# Side-chain replacements in a nanobody against Septum-promoting GTP-binding protein 1

The target, Septum-promoting GTP-binding protein 1: MIVGDEKRSKDHIPIACKDAVAILFMFDLTSRSTLNSVFGWYSQARKWNKTAIPILIGTKFDDFVRLPPNLQWTIVTQARAYAKVMKASLFFSSATHNINVNKIFKFILAKLFNLPWKIDRNLTLGEPIIDYDS

The starting nanobody, numbered sequentially like the target: QVQLQESGGGLVQPGGSLRLSCIASGRTSSILSIGWFRQVPGKERTFVSGIEWDSGDTYYVNSVKGRFTISRDRAKNTVYLQMNSLKPEDTAVYYCAAQILPNFALYWGQGTQVTVSS

This is the structural model for those sequences.
């Protein structure tokens, strides 16, 4: 299940969430308002599904690296703070440049099937972030 | 509500070292992270280095990696920036800033001058 579409009716979240095994919370890395919106959607989704694997995904990484470094740092630390509260793994990604897309799917499969997970965290500013609790 | 005081700036020759300190006071329980920024006259403040308060994870811009080290002492509510191998382009006013929950807003110190010149 993917969450981050601001056009969806709030009435659809309970129905879409109830049987999901994983929920992808997606936001635009260049827009802090989308990050705040995703955190609101997490609160609503957890009312209806307490067991799905939560994954927080920052999109448009290629645009993000062009932001001033001070804004990059504040978005990274805010996203990591939200992921910690959500107990979610955090990935920065770009679909158009295939950044971390395969790693997100490998992570979901590993968690769903209890497979070993071997990809290290990446917390380097300017690189696509991978953060998780084990 | 949080107050930050920098110290440790000064005049140093190229290749030299300085250690900056940033002491936080007031409502320090809501601090998420503390960072160092610098400003050259006529330019905007730019990020230099940051540290997350609870985890200790650190961040650096590429131009200072390997030369600057950020650290924290949680008992003293203090963040340090050890600046080694200083270059003339490191000359700036250095500010610390705290990112504060719940709004993630930045609160700034008053700044300390660092001058690297022969």
């Amino acid at each position: 299940m993917i969450v981050g579409d601001e056009k969806r009716s709030k009435d659809h979240i309970p129905i879409a969430c109830k049987d999901a095994v994983a929920i992808l919370f997606m936001f635009d890395l260049t827009s802090r308002s989308t990050l705040n919106s995703v955190f609101g959607w997490y609160s609503q989704a957890r009312k209806w599904n307490k067991t799905a694997i939560p994954i927080l995904i920052g999109t448009k990484f290629d645009d993000f690296v062009r932001l001033p470094p001070n804004l990059q740092w504040t978005i990274v630390t805010q996203a990591r703070a939200y992921a910690k509260v959500m107990k979610a793994s955090l990935f920065f990604s770009s679909a158009t440049h295939n950044i971390n897309v395969n790693k997100i799917f490998k992570f979901i499969l590993a968690k769903l099937f209890n497979l070993p997970w071997k990809i290290d965290r990446n917390l380097t500013l300017g690189e696509p972030i991978i953060d998780y609790d084990s | 509500q949080v107050q930050l005081q920098e110290s440790g700036g000064g005049l140093v020759q190229p290749g030299g070292s300085l250690r900056l300190s940033c002491i936080a006071s007031g409502r320090t329980s809501s601090i998420l992270s503390i960072g160092w920024f610098r400003q050259v006259p006529g330019k905007e403040r730019t990020f230099v280095s940051g540290i997350e308060w609870d985890s200790g994870d650190t961040y650096y811009v590429n131009s200072v990696k390997g030369r600057f080290t950020i650290s924290r002492d949680r008992a003293k509510n203090t963040v340090y920036l050890q600046m080694n191998s200083l270059k003339p382009e490191d000359t700036a006013v250095y500010y610390c800033a705290a990112q504060i929950l719940p709004n993630f807003a930045l609160y700034w110190g008053q700044g300390t001058q660092v001058t690297v010149s022969s």

All structures and binding effects here were computed, and none was tested experimentally.

## S33L

The binder's Ser33, in CDR1, rested against target Trp73. S33L was predicted to be strongly affinity-reducing. No reliable pose emerged to explain why, and the starting design remained the parent sequence.

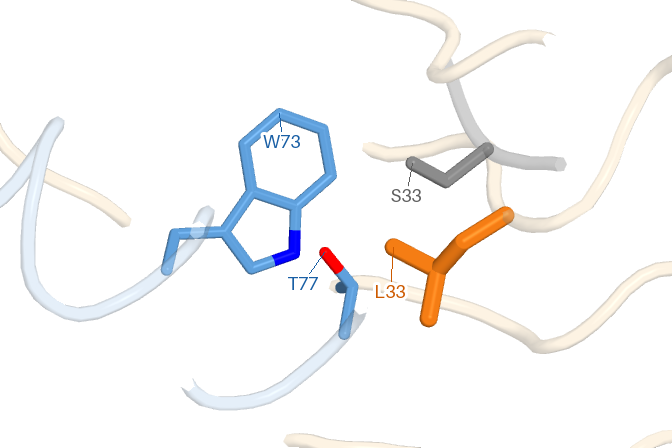
S33L beside target Trp73 and Thr77, with the old side chain gray, the new one orange and target residues blue. In every panel, a dashed line is a polar contact in that particular model; only those that persist from model to model count as bonds in the text.

## S33K + G35S

This variant replaced Ser33 together with Gly35, which only grazed target Trp73. The pair greatly loosened the predicted grip and was dropped. Without a dependable pose or separate variants, neither replacement could be blamed.

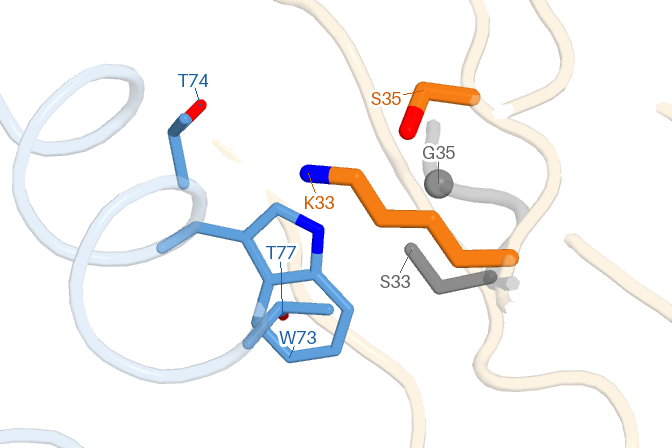
S33K + G35S with target Trp73, Thr74 and Thr77.

## F104W

In CDR3, Phe104 lay against the target's helical residues Gln78, Ala81 and Tyr82. With F104W, modeled binding improved, and the variant became the parent sequence.

Tryptophan kept Gln78 and Ala81, exchanged Tyr82 for Thr74, and hydrogen-bonded to Thr77. Its broader ring carries an NH donor that phenylalanine lacks, which probably suited this partly polar surface. Elsewhere, binder Tyr60 gained a backbone hydrogen bond with target Leu125.

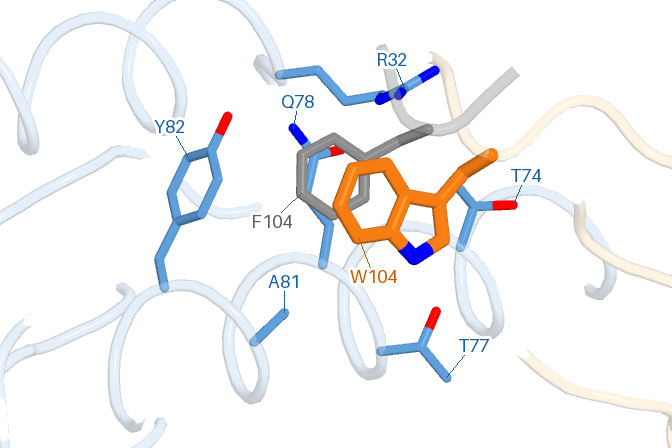
F104W with target Thr74, Thr77, Gln78, Ala81 and Tyr82.

## S33D

Ser33, still against target Trp73, became aspartate. The binder was expected to bind more tightly, and S33D was carried forward.

Asp33 packed against both Trp73 and Thr77 of the target, while binder Glu44 picked up target Pro69. No salt bridge appeared at position 33, so fuller packing was a likelier reason than charge pairing.

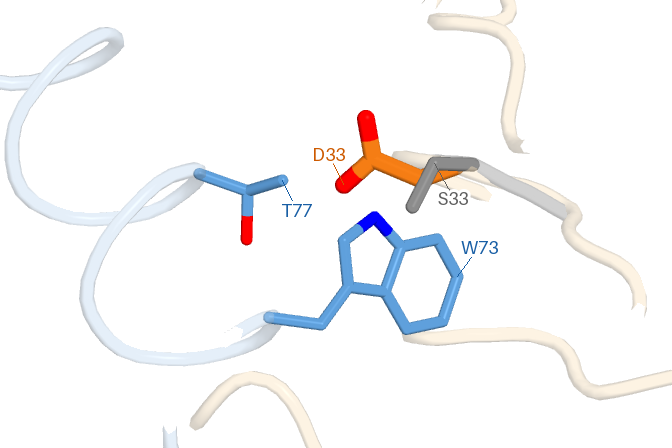
S33D with target Trp73 and Thr77.

## D57N

Asp57, in CDR2, formed salt bridges with target Arg80 and Arg121. Judged against the parent sequence, D57N diminished predicted binding and was not kept.

Asparagine only brushed Arg80, and both bridges disappeared. Because it is nearly aspartate's shape but neutral, the loss suggested that this basic patch favored a negative charge.

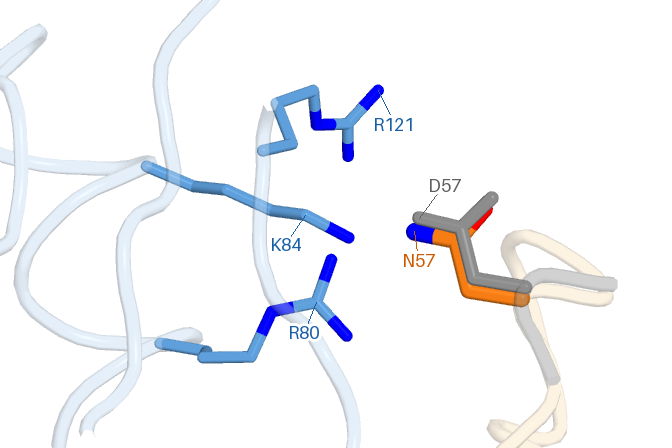
D57N with target Arg80, Lys84 and Arg121.

## Y59D + Q99F

Tyr59, in CDR2, covered target Val76, Thr77, Arg80 and Leu123 and hydrogen-bonded to Arg80. Gln99, in CDR3, lay against target Trp73 and Thr74 and hydrogen-bonded to Thr74 and Thr77. Replacing both brought a large predicted loss of binding, so the parent sequence stood.

No trustworthy pose resulted. Aspartate offers little nonpolar surface and phenylalanine's side chain cannot make glutamine's hydrogen bonds, so either might have contributed.

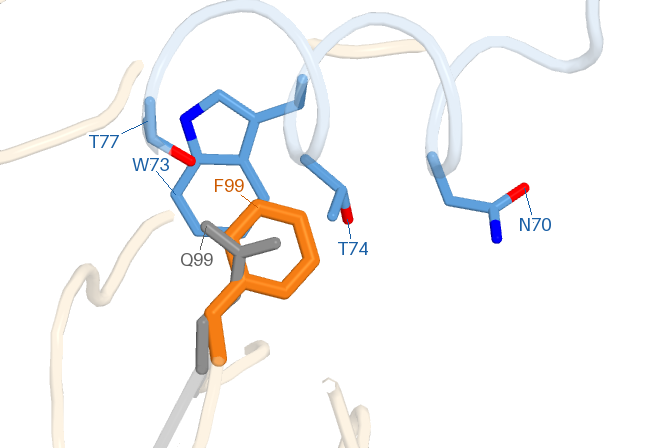
Q99F, laid onto the parent's pose, with target Asn70, Trp73, Thr74 and Thr77.

## S55G + Y59L

Ser55, in CDR2, made marginal contact with target Lys84, while Tyr59 still spanned target Val76, Thr77, Arg80 and Leu123. The combination was predicted to be affinity-enhancing and became the parent sequence.

Gly55 made no lasting contact, and Leu59 kept just Val76 and Leu123, a natural match for an aliphatic side chain. Binder Asp57 gained a salt bridge to target Lys84, while binder Glu52 lost its bridge to Arg80. Leucine's fit or glycine's backbone freedom might have helped, but their effects were not separated.

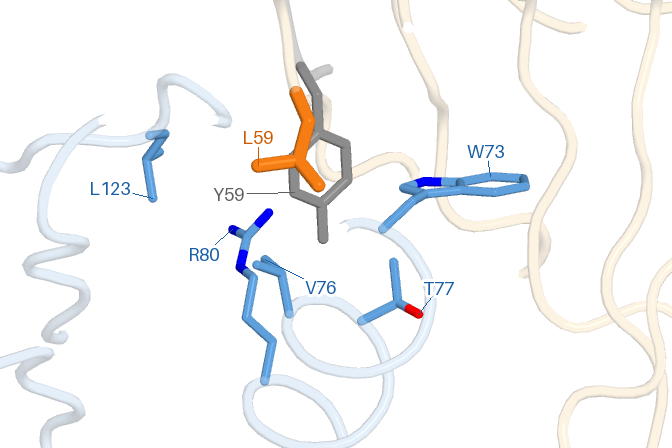
Y59L with target Val76, Thr77, Arg80 and Leu123.

## W104F

Trp104 touched target Thr74, Gln78 and Ala81 and hydrogen-bonded to Thr77. Restoring phenylalanine sharply weakened the modeled grip, so tryptophan stayed.

Phe104 retained only Thr74 and Gln78. Losing Ala81 and the hydrogen bond suggested that an aromatic ring alone was not enough here.

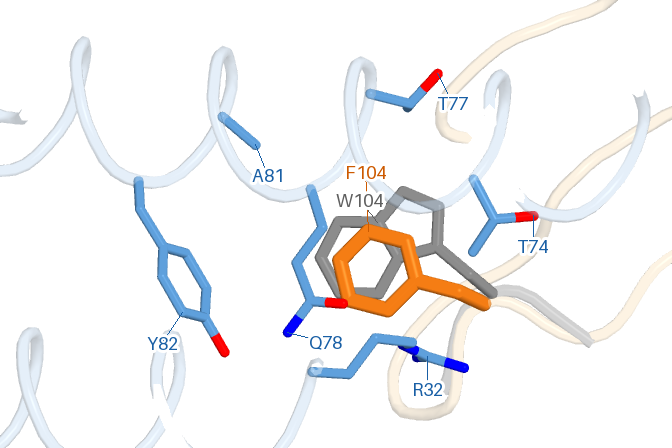
W104F with target Thr74, Thr77, Gln78 and Ala81.

## D33S + W104V

This variant replaced Asp33, which sat against target Trp73 and Thr77, along with Trp104, which spanned Thr74 to Ala81. Predicted binding was compromised, and neither replacement was retained.

Ser33 scarcely reached its two neighbors, and Val104 held only target Thr74 and Gln78. Both losses could have mattered. The contacts did not explain why the decline was milder than with W104F alone.

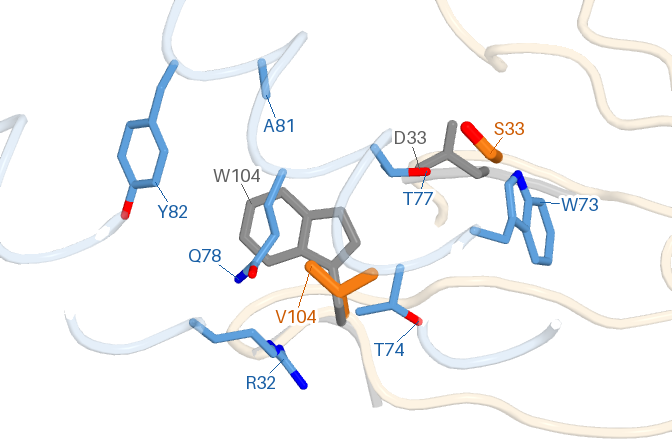
D33S + W104V with target Trp73, Thr74, Thr77, Gln78 and Ala81.

## D33S

Here only Asp33, against target Trp73 and Thr77, was replaced. The binder was expected to bind less tightly, and aspartate stayed.

Serine again made only glancing contact with both residues, probably because it was too short. This isolated a cost at position 33 even with Trp104 intact.

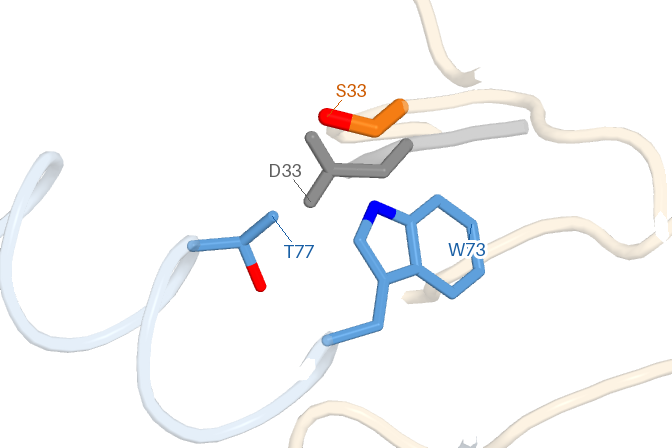
D33S with target Trp73 and Thr77.

## E52R + L59Y

In the parent sequence, CDR2's Glu52 formed a salt bridge with target Lys84, and Leu59 sat on target Val76 and Leu123. Together, the replacements greatly diminished predicted binding and were discarded.

Arg52 merely skimmed target Thr77, Arg80 and Ala81. Tyr59 left the hydrophobic pair for Thr77 and Arg80, hydrogen-bonding to the latter. Binder Asp57 also lost Lys84, and Trp104 lost its hydrogen bond. A positive charge near Arg80 and Lys84 was plausibly unfavorable, though tyrosine could have shared responsibility.

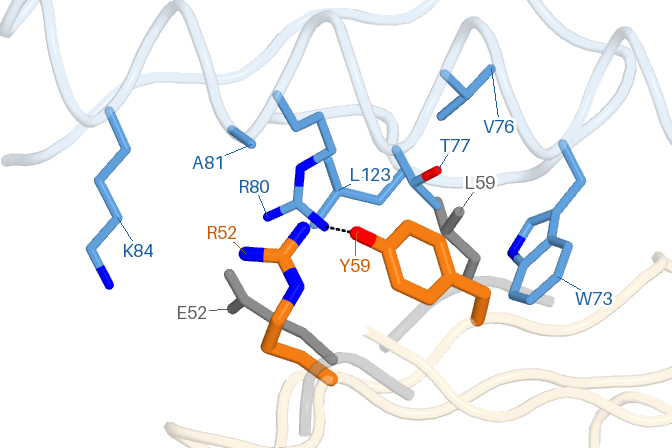
E52R + L59Y with target Val76, Thr77, Arg80, Lys84 and Leu123.

## D33W

Asp33, against target Trp73 and Thr77, was exchanged for a large aromatic residue. The predicted result was essentially no change in binding, and the parent sequence was kept.

Trp33 packed against the same two residues. Negative charge therefore seemed unnecessary, and bulk alone could not account for the earlier S33L result.

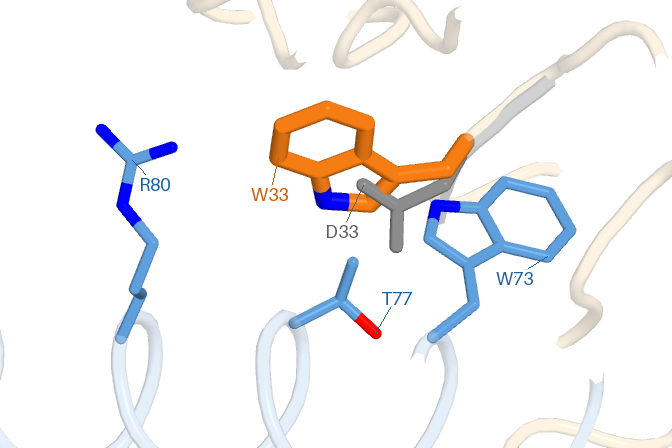
D33W with target Trp73, Thr77 and Arg80.

## L59Y + W104S

Leu59 contacted target Val76 and Leu123, while Trp104 supplied packing around Gln78 and the hydrogen bond to Thr77. The double replacement was predicted to be strongly affinity-reducing and was set aside.

Tyr59 kept both hydrophobic neighbors and hydrogen-bonded to target Arg80, but Ser104 hardly reached target Arg32, Thr74 and Gln78. Binder Asp57 traded target Lys84 for Arg121 and came near the like-charged Asp131. Losing tryptophan was a plausible cause, although this variant did not isolate it.

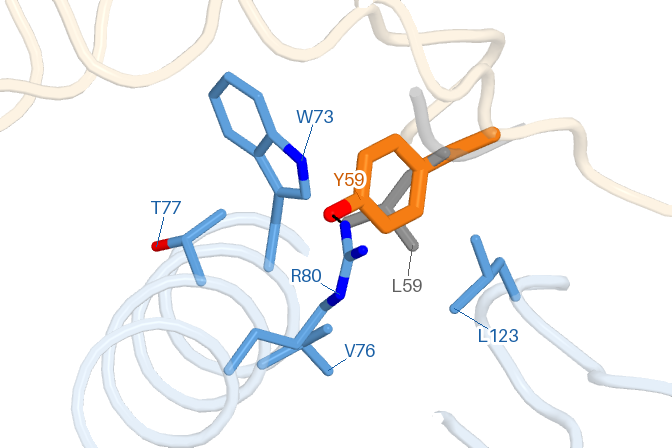
L59Y with target Val76, Thr77, Arg80 and Leu123.

## I34F

Ile34, in CDR1, lay just within reach of target Trp73. I34F left the modeled grip about the same and was not adopted.

Phenylalanine was equally peripheral, suggesting that extra bulk here added little to the interface.

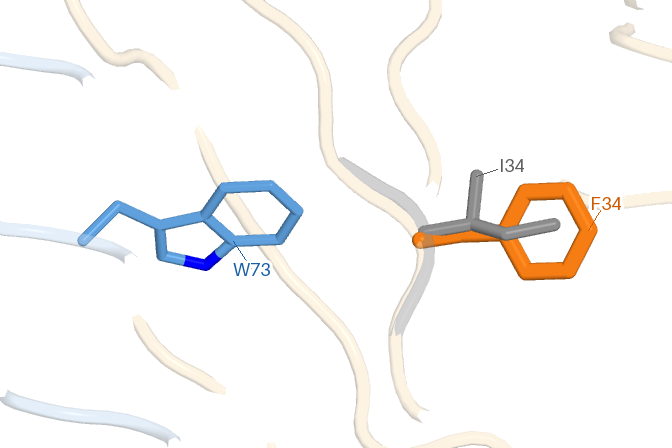
I34F with target Trp73.

## L59E

Leu59, resting on target Val76 and Leu123, became glutamate. Predicted binding suffered, and leucine stayed.

Glu59 gained a hydrogen bond to target Trp73 and a salt bridge with Arg80 but gave up the hydrophobic packing. The hydrogen bonds from binder Tyr60 to Leu125 and Trp104 to Thr77 also vanished. The new polar contacts apparently did not repay those losses.

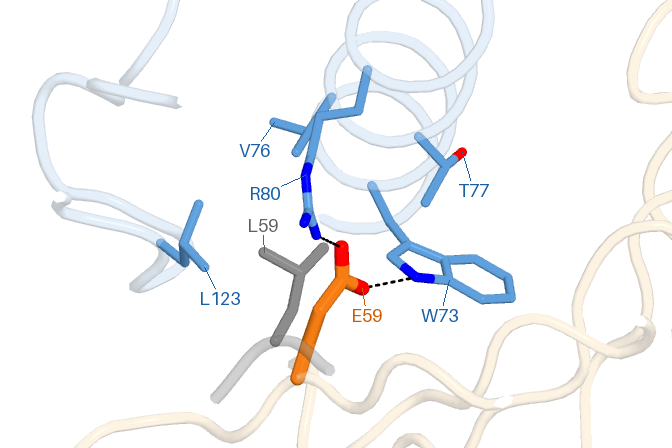
L59E with target Trp73, Val76, Arg80 and Leu123.

## The resulting design

The best design carried S33D + S55G + Y59L + F104W and was predicted to bind far better than the start, with a confidently modeled interface.

Its sequence: QVQLQESGGGLVQPGGSLRLSCIASGRTSSILDIGWFRQVPGKERTFVSGIEWDGGDTLYVNSVKGRFTISRDRAKNTVYLQMNSLKPEDTAVYYCAAQILPNWALYWGQGTQVTVSS

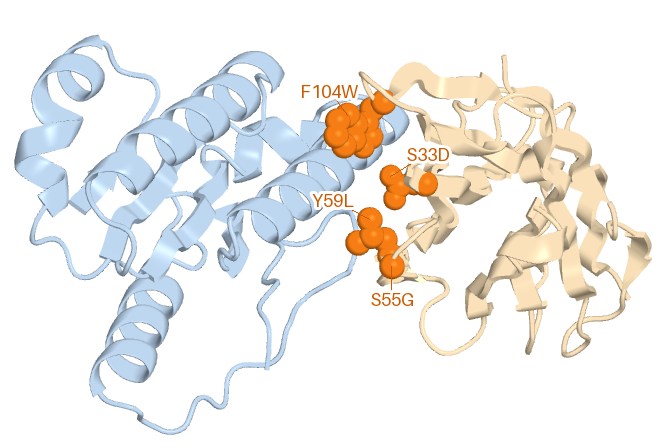
The final complex, with the target pale blue, the binder pale orange and side chains differing from the start as orange spheres.

## What this target wants from a binder

The predictions favored tryptophan at binder position 104, packing against target Thr74, Gln78 and Ala81 while hydrogen-bonding to Thr77. At 33, they favored aspartate or tryptophan lying against target Trp73 and Thr77. At 59, leucine on target Val76 and Leu123 was preferred to glutamate, although its advantage over tyrosine was never isolated.

The target's Arg80 and Lys84 appeared to want acidic partners, most clearly Asp57 and more tentatively Glu52. Binder Gln99 supplied hydrogen bonds to target Thr74 and Thr77, while Phe37, Phe47 and Leu106 surrounded Trp73, though none of these was varied alone.

The predictions argued against smaller side chains at 104, serine or leucine at 33, neutralizing Asp57, and trading hydrophobic packing at 59 for a salt bridge. Lysine at 33, serine at 35, arginine at 52, aspartate at 59 and phenylalanine at 99 also warranted caution, but each was tried only in combination.